A binder to this site on Wag31, a cell wall synthesis protein of Mycobacteriales, faced a mixed chemical problem: hydrophobic side chains lay among acidic ones and beside loop backbone, and covering the former risked burying polar groups without partners. All structures and effects on binding described here were computed, and none was tested by experiment.

Target sequence: MGLSADDVRAVTFSKPPFGARGYREDDVDDFLDRVEATLRGADRLTAAEVREITFRRPRFGHRGYDEREVDAFLDLVEKTLTR

Starting nanobody: EVQLVESGGGLVQAGGSLRLFCAASGFTISSAIMAWLRQAPGKRREWVATILISDVTLYADSVKDRFTISRDNAKNTVSLQMNSLKPEDTAIYFCARLEKISIGGDLDPVAYWGQGTQVTVSS

The predicted pose of the binder on its target:
């Protein structure tokens, strides 16, 4: 049982704790658009690409998305694409 | 109108089991993100389990391997099987419909809540 495109569209992430590292929102959002498209059959993202993806740090003045939450969700995406 | 009605709560001894049910009306659970939350006396409401539109399930660490969330699309109900119950599981349990999937178990805007059902686990 794997994620659906609708699940990906519904996901949200918290800001990291103060002082913790974050991922740049734009990069995460763009990647999740590819994940959604892949689950709809409009793109061909692979589990290996999900495992290897890296995201930039947030822009000045932005805290980004919590790394742990993003990483946890990407684990679900990776498992979905290996099925 | 959207309604969520929980049932199945009660008094149980530690180590026992209970199954909670949530009857949904006014929407189809097969197209919704559904969750169980709980609130113990004197504590904040906390996330317990979520079932995604795809039937992928997520659990809080404190209940993992003991609780199972499931749904019956034909009956439009969500269930929570609770095994190996502990006194710290004592709480009011709420069924909820979520608009978004919060990986951190956040209680960000829950679209709809049920009235809750009391679960009491005696030591």
């Amino acid at each position: 049982m794997g994620l659906s495109a609708d699940d990906v569209r519904a996901v949200t992430f918290s800001k990291p704790p103060f002082g913790a590292r974050g991922y740049r929102e734009d990069d995460v959002d763009d990647f999740l658009d590819r994940v959604e498209a892949t689950l709809r059959g409009a793109d061909r993202l692979t589990a290996a690409e999900v495992r290897e993806i890296t995201f930039r740090r947030p822009r000045f003045g932005h805290r980004g998305y919590d790394e742990r939450e993003v990483d946890a969700f990407l684990d679900l995406v990776e498992k979905t694409l290996t099925r | 109108e959207v309604q969520l009605v929980e049932s199945g709560g009660g008094l149980v001894q530690a180590g026992g089991s209970l199954r909670l049910f949530c009857a949904a009306s006014g929407f189809t659970i097969s197209s919704a993100i559904m969750a169980w939350l709980r609130q113990a006396p004197g504590k904040r409401r906390e996330w317990v389990a979520t079932i995604l539109i795809s039937d992928v399930t997520l659990y809080a660490d404190s209940v993992k391997d003991r609780f199972t969330i499931s749904r019956d699309n034909a009956k439009n109900t969500v269930s929570l099987q609770m095994n190996s119950l502990k006194p710290e599981d004592t709480a009011i349990y709420f069924c909820a419909r979520l608009e978004k999937i919060s990986i951190g178990g956040d209680l960000d805007p829950v679209a709809y809540w049920g009235q809750g059902t009391q679960v009491t686990v005696s030591s």

Numbering ran sequentially along each chain, without an antibody scheme. Initially, binder CDR2 residues 52 to 56 lay against the target's N-terminal segment and D7, while CDR3 met target A10, V11, T12, E69 and F73. Every change was in the binder, and each mutant was made from and compared with the best design so far, called the reference.

Changing P to V at position 109 and A to D at position 111 raised predicted affinity greatly, and both changes entered the reference. Neither old residue had steadily touched the target. V109 only grazed target T12 and D111 found no lasting partner, but binder I103 gained packing against target F13. The effect may have come through loop shape, though neither change could be credited alone.

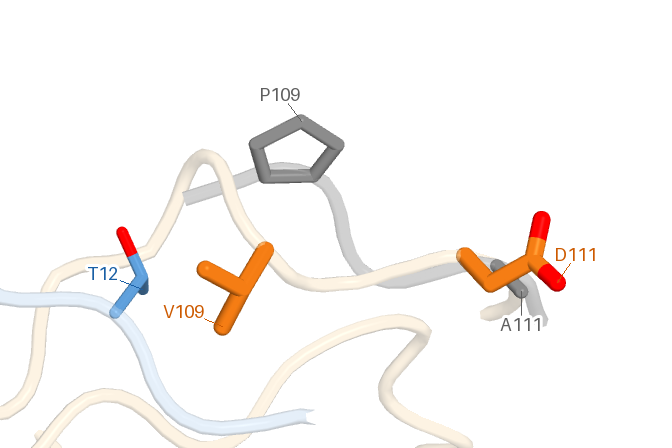
P to V at 109 and A to D at 111 with target T12, showing old side chains in gray, new ones in orange and target residues in blue. Dashes in these pictures mark polar contacts in a single prediction; a bond that most other predictions lack is treated as absent in the text.

With I to L at position 103, the mutant was predicted to bind better and became the reference. Leucine kept target E69 and F73 but traded V11 and F13 for A72. Binder I53 also reached target D6, and binder L58 reached target L76, suggesting that moving the side-chain branch let the nanobody settle differently.

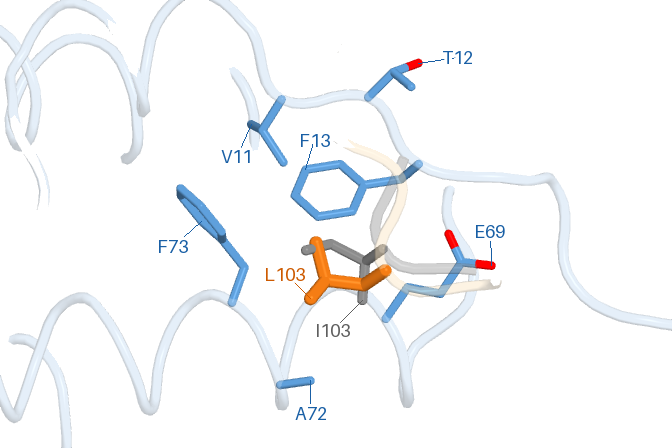
I to L at 103, with target V11, F13, E69, A72 and F73.

I to K at position 53 with S to R at position 54 lowered predicted affinity steeply. Both old residues had hydrogen-bonded to target D7. The mutant could not be placed reliably, so nearby acids were apparently not enough to accommodate these long cations.

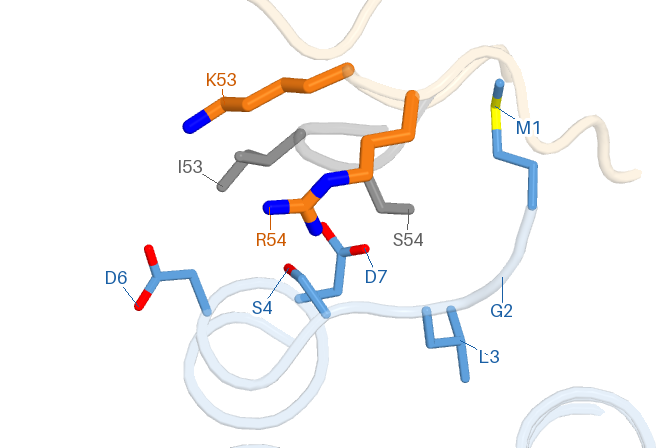
I to K at 53 and S to R at 54, with target S4, D6 and D7.

The mutant combining L to K at position 52 and K to L at position 100 was predicted to bind far worse. L52 had rested against target D7, and K100 against target A10 and T12. No trustworthy pose emerged to show what replaced those contacts.

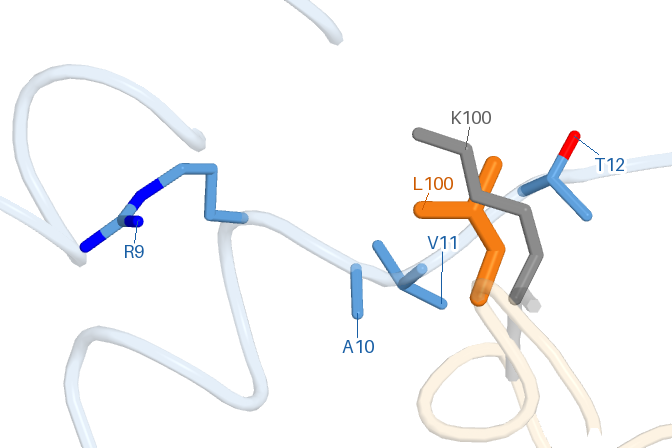
K to L at 100, laid onto the reference pose, with target A10 and T12.

Lengthening D to E at position 55 reduced predicted affinity. Either acid lay against target M1, but binder I53 lost its contacts with target D6 and D7, and binder S54 its hydrogen bond to the target G2 backbone. The extra methylene may have displaced its neighbors.

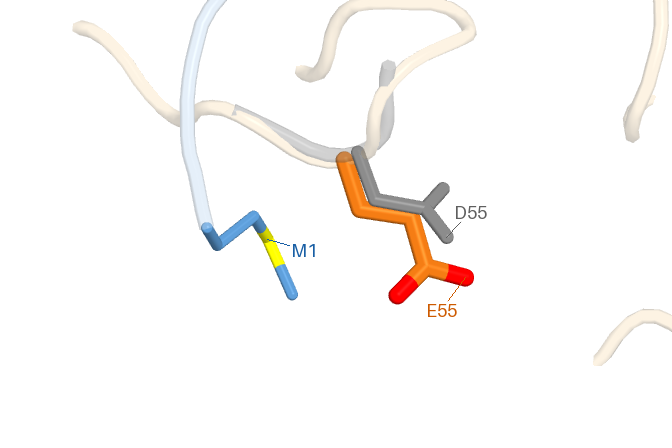
D to E at 55, with target M1.

After G to R at position 104, predicted affinity fell. Glycine had merely brushed target E69, whereas arginine formed a salt bridge with it and a hydrogen bond to target S14. Binder L58 left target L76, but the contacts did not clearly explain the decline.

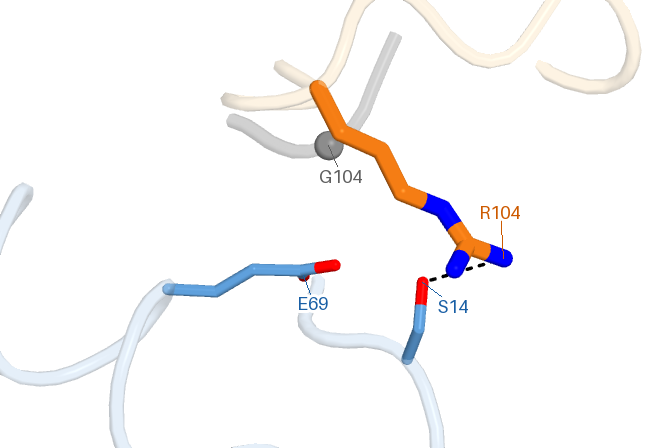
G to R at 104, with target S14 and E69.

Reversing a charge, K to D at position 100, gave a mutant predicted to bind much worse. Aspartate kept target T12 but lost A10, and the backbone hydrogen bond between binder S54 and target D7 disappeared. A short acid probably suited this acidic target poorly.

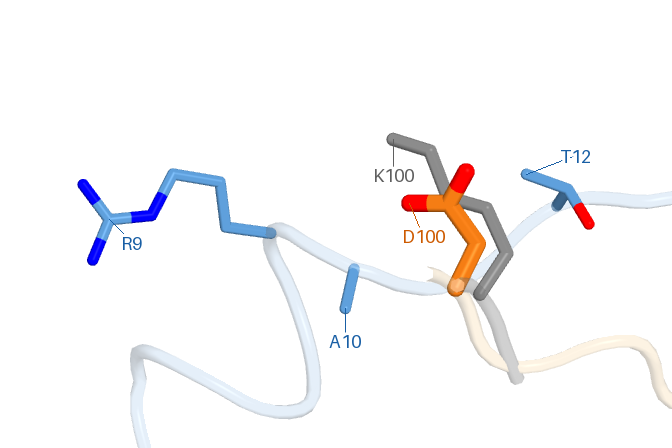
K to D at 100, with target R9, A10 and T12.

When V to I at position 56 accompanied L to I at position 103, predicted affinity dropped sharply. I56 lost target M1, I103 returned from target A72 to V11 and F13, and binder S54 let go of target G2 and S4. The reversal at 103 probably contributed, but the share from 56 remained unknown.

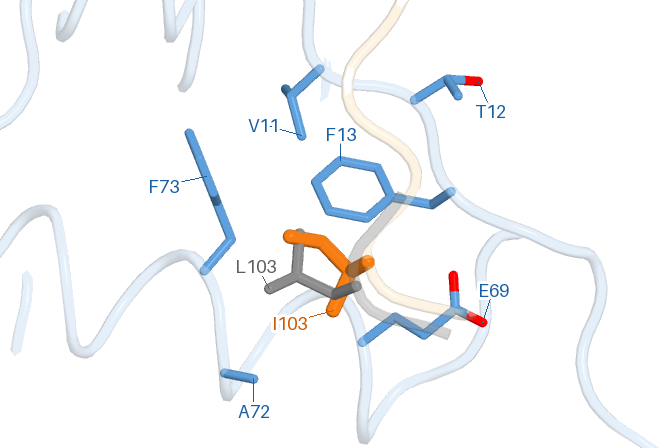
L to I at 103, with target V11, F13, E69, A72 and F73.

I to S at position 101 caused a large fall in predicted affinity. Isoleucine had covered target D7, A10 and V11 while its backbone paired with those of target A10 and T12. Serine yielded no dependable pose, suggesting that the pairing needed support from nonpolar bulk.

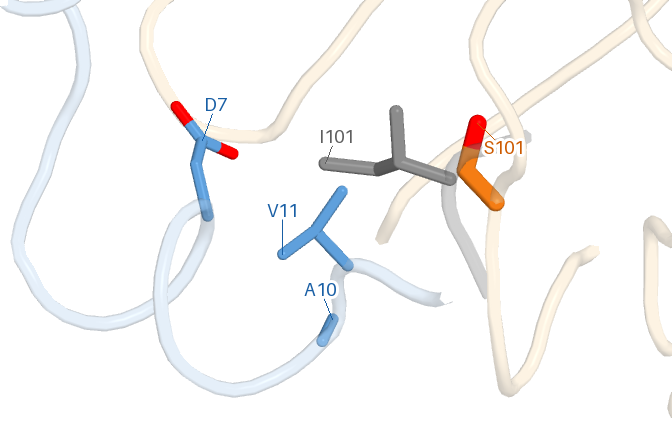
I to S at 101, with target D7, A10 and V11.

With S to T at position 54, the nanobody was predicted to bind far worse. Serine had nestled against target L3 and S4, hydrogen-bonding to target D7 and the G2 backbone. Threonine retained a hydroxyl yet gave no reliable complex, perhaps because its methyl group lacked room.

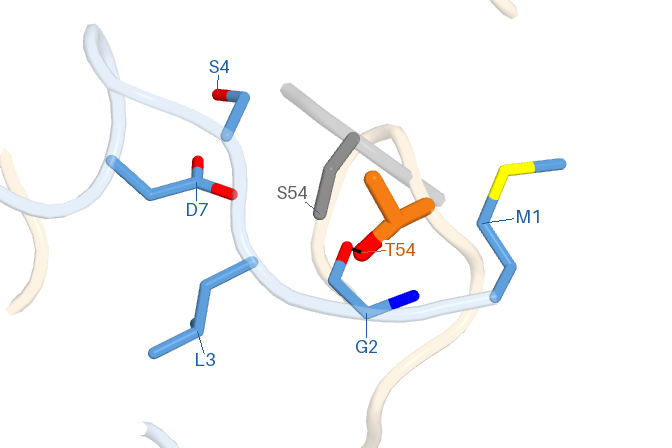
S to T at 54, with target G2, L3, S4 and D7.

Together, I to H at position 53 and I to W at position 101 left predicted affinity about level, and the reference stood. Histidine added packing against target D7. Tryptophan preserved the backbone pairing, reached target F73 and hydrogen-bonded to the target D7 backbone, while binder L107 met target F13 and S14. Losses at target M1 and L76 may have offset these gains.

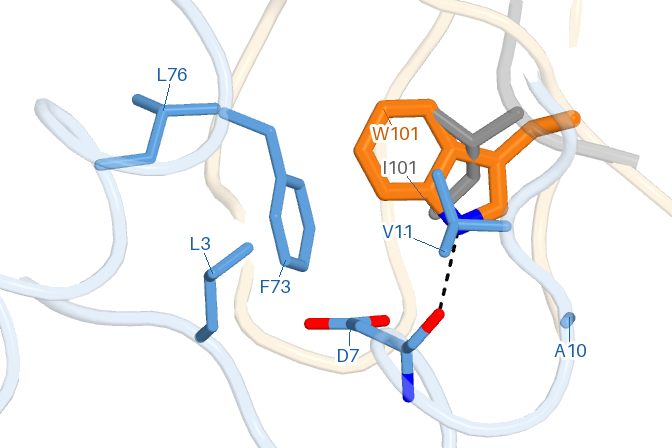
I to W at 101, with target D7, A10, V11 and F73.

Made alone, L to K at position 52 cut predicted affinity severely. Leucine had lain against target D7, but lysine produced no credible pose despite its complementary charge. This position probably needed a nonpolar surface more than a counterion.

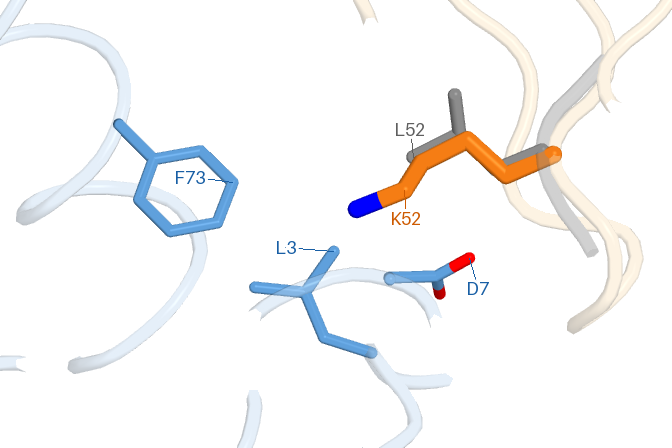
L to K at 52, laid onto the reference pose, with target L3, D7 and F73.

The mutant with K to V at position 100 was predicted to bind much worse. Like aspartate, valine retained target T12 and lost A10. Since a neutral residue also fared badly, lysine's reach, its positive charge or both seemed to matter.

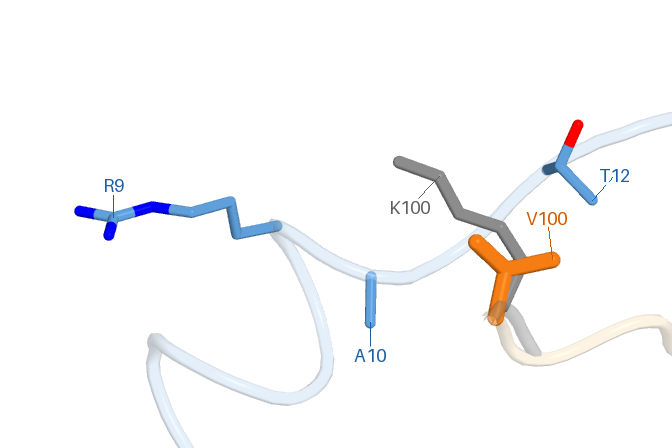
K to V at 100, with target R9, A10 and T12.

Trimming V to A at position 56 and I to V at position 101 lowered predicted affinity greatly. V56 had covered target M1, G2 and L3, and I101 target D7, A10 and V11. The mutant's placement was uncertain, possibly for want of hydrophobic surface at either position.

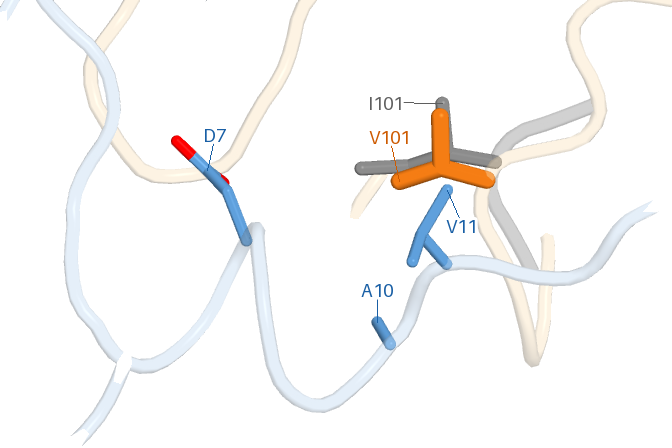
I to V at 101, with target D7, A10 and V11.

On changing S to L at position 54, predicted affinity plunged. Leucine touched only target S4, the hydrogen bonds to target G2 and D7 vanished, and packing was lost as far away as target A72 and L76. As with threonine, a larger residue seemed not to fit.

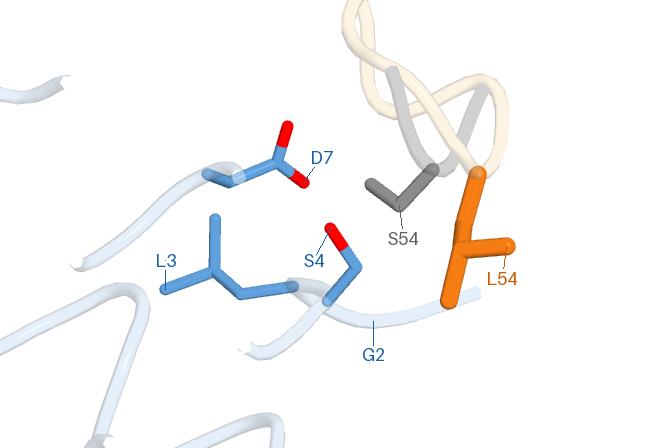
S to L at 54, with target G2, L3, S4 and D7.

I to R at position 101 with V to Y at position 109 gave a mutant predicted to bind far worse. No pose was convincing. Putting a charge where isoleucine had met target A10 and V11 was a plausible cause, though the tyrosine could not be excluded.

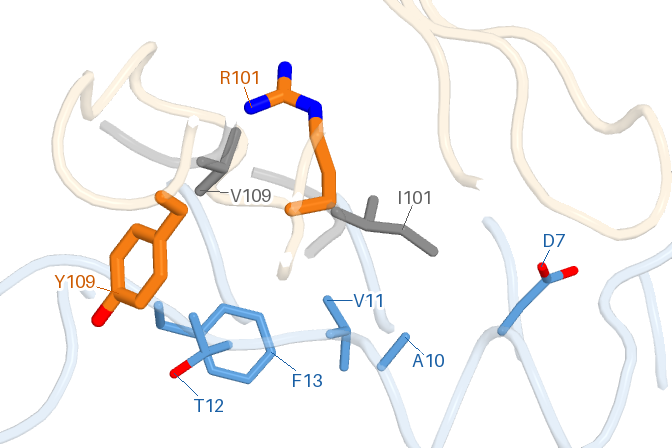
I to R at 101 and V to Y at 109, with target A10, V11 and T12.

Pairing S to F at position 54 with I to L at position 101 sent predicted affinity far down. Both old residues had contacted target D7, and their replacements could not be located with confidence. The earlier changes at 54 made phenylalanine a suspect, leaving leucine's effect unresolved.

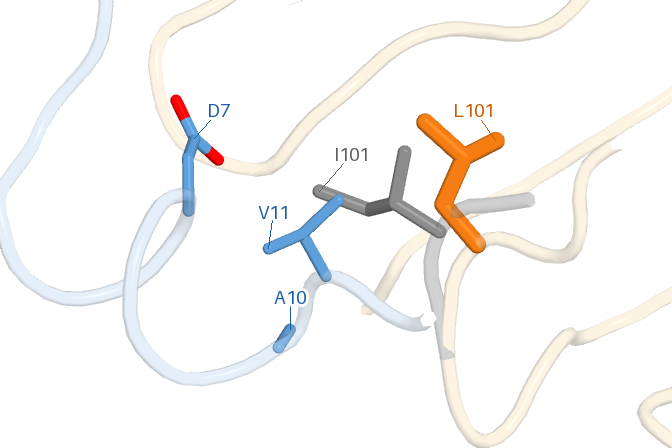
I to L at 101, laid onto the reference pose, with target D7, A10 and V11.

After I to F at position 53, predicted affinity rose, and this mutant became the reference. Phenylalanine kept the contact with target D6 and the backbone hydrogen bond to target D7, and now also lay against D7. Its broad ring probably covered this helical turn better, although binder L103 lost target A72.

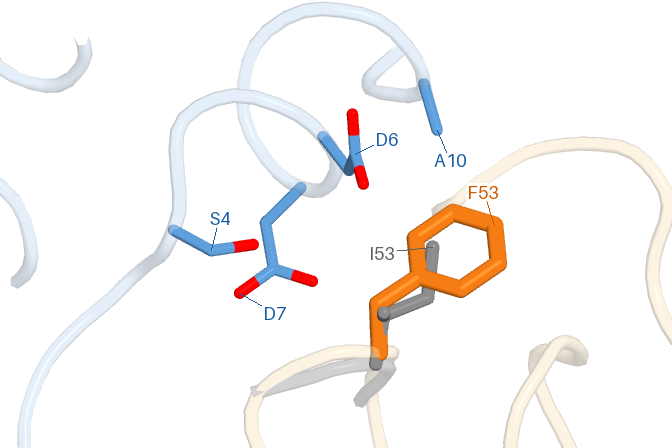
I to F at 53, with target S4, D6, D7 and A10.

With F to Y at position 53 and L to F at position 58, the mutant was predicted to bind worse. Tyrosine reproduced phenylalanine's contacts, but F58 lacked leucine's faint touch on target L76, and binder S54 lost its packing against target S4. Neither change could be blamed separately.

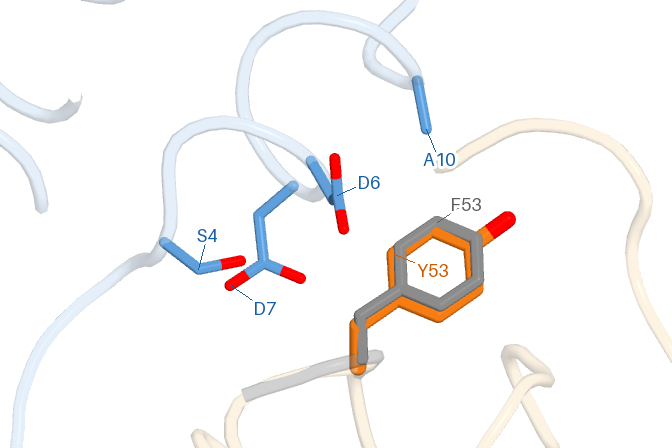
F to Y at 53, with target S4, D6, D7 and A10.

The best design overall carried F53, L103, V109 and D111. It was predicted to bind far better than the starting nanobody, with a confidently modeled interface.

Final sequence: EVQLVESGGGLVQAGGSLRLFCAASGFTISSAIMAWLRQAPGKRREWVATILFSDVTLYADSVKDRFTISRDNAKNTVSLQMNSLKPEDTAIYFCARLEKISLGGDLDVVDYWGQGTQVTVSS

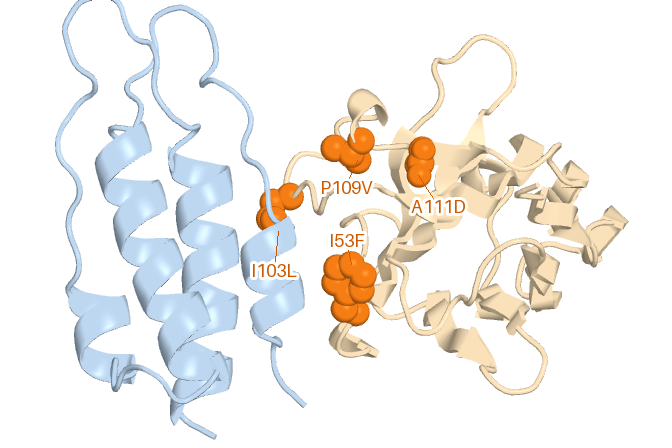
The final complex, with the target in pale blue, the binder in pale orange and side chains differing from the start as orange spheres.

The predictions favored a binder that enclosed target D7 with CDR2 and paired its CDR3 backbone with target A10 and T12. In CDR2, that meant nonpolar L52, aromatic F53 and small, hydrogen-bonding S54, with D55 and V56 over the target's N-terminus. In CDR3, it meant long, positive K100, a substantial hydrophobic residue at 101 (isoleucine, though tryptophan was tolerated alongside H53), and leucine at 103 against target E69 and F73. Binder V109 and D111 were favored as a pair despite little direct contact. The predictions argued against enlarging 54, lengthening 55, shortening 100, making 101 small and polar, or adding cations at 52 or 104 merely because a target acid lay nearby.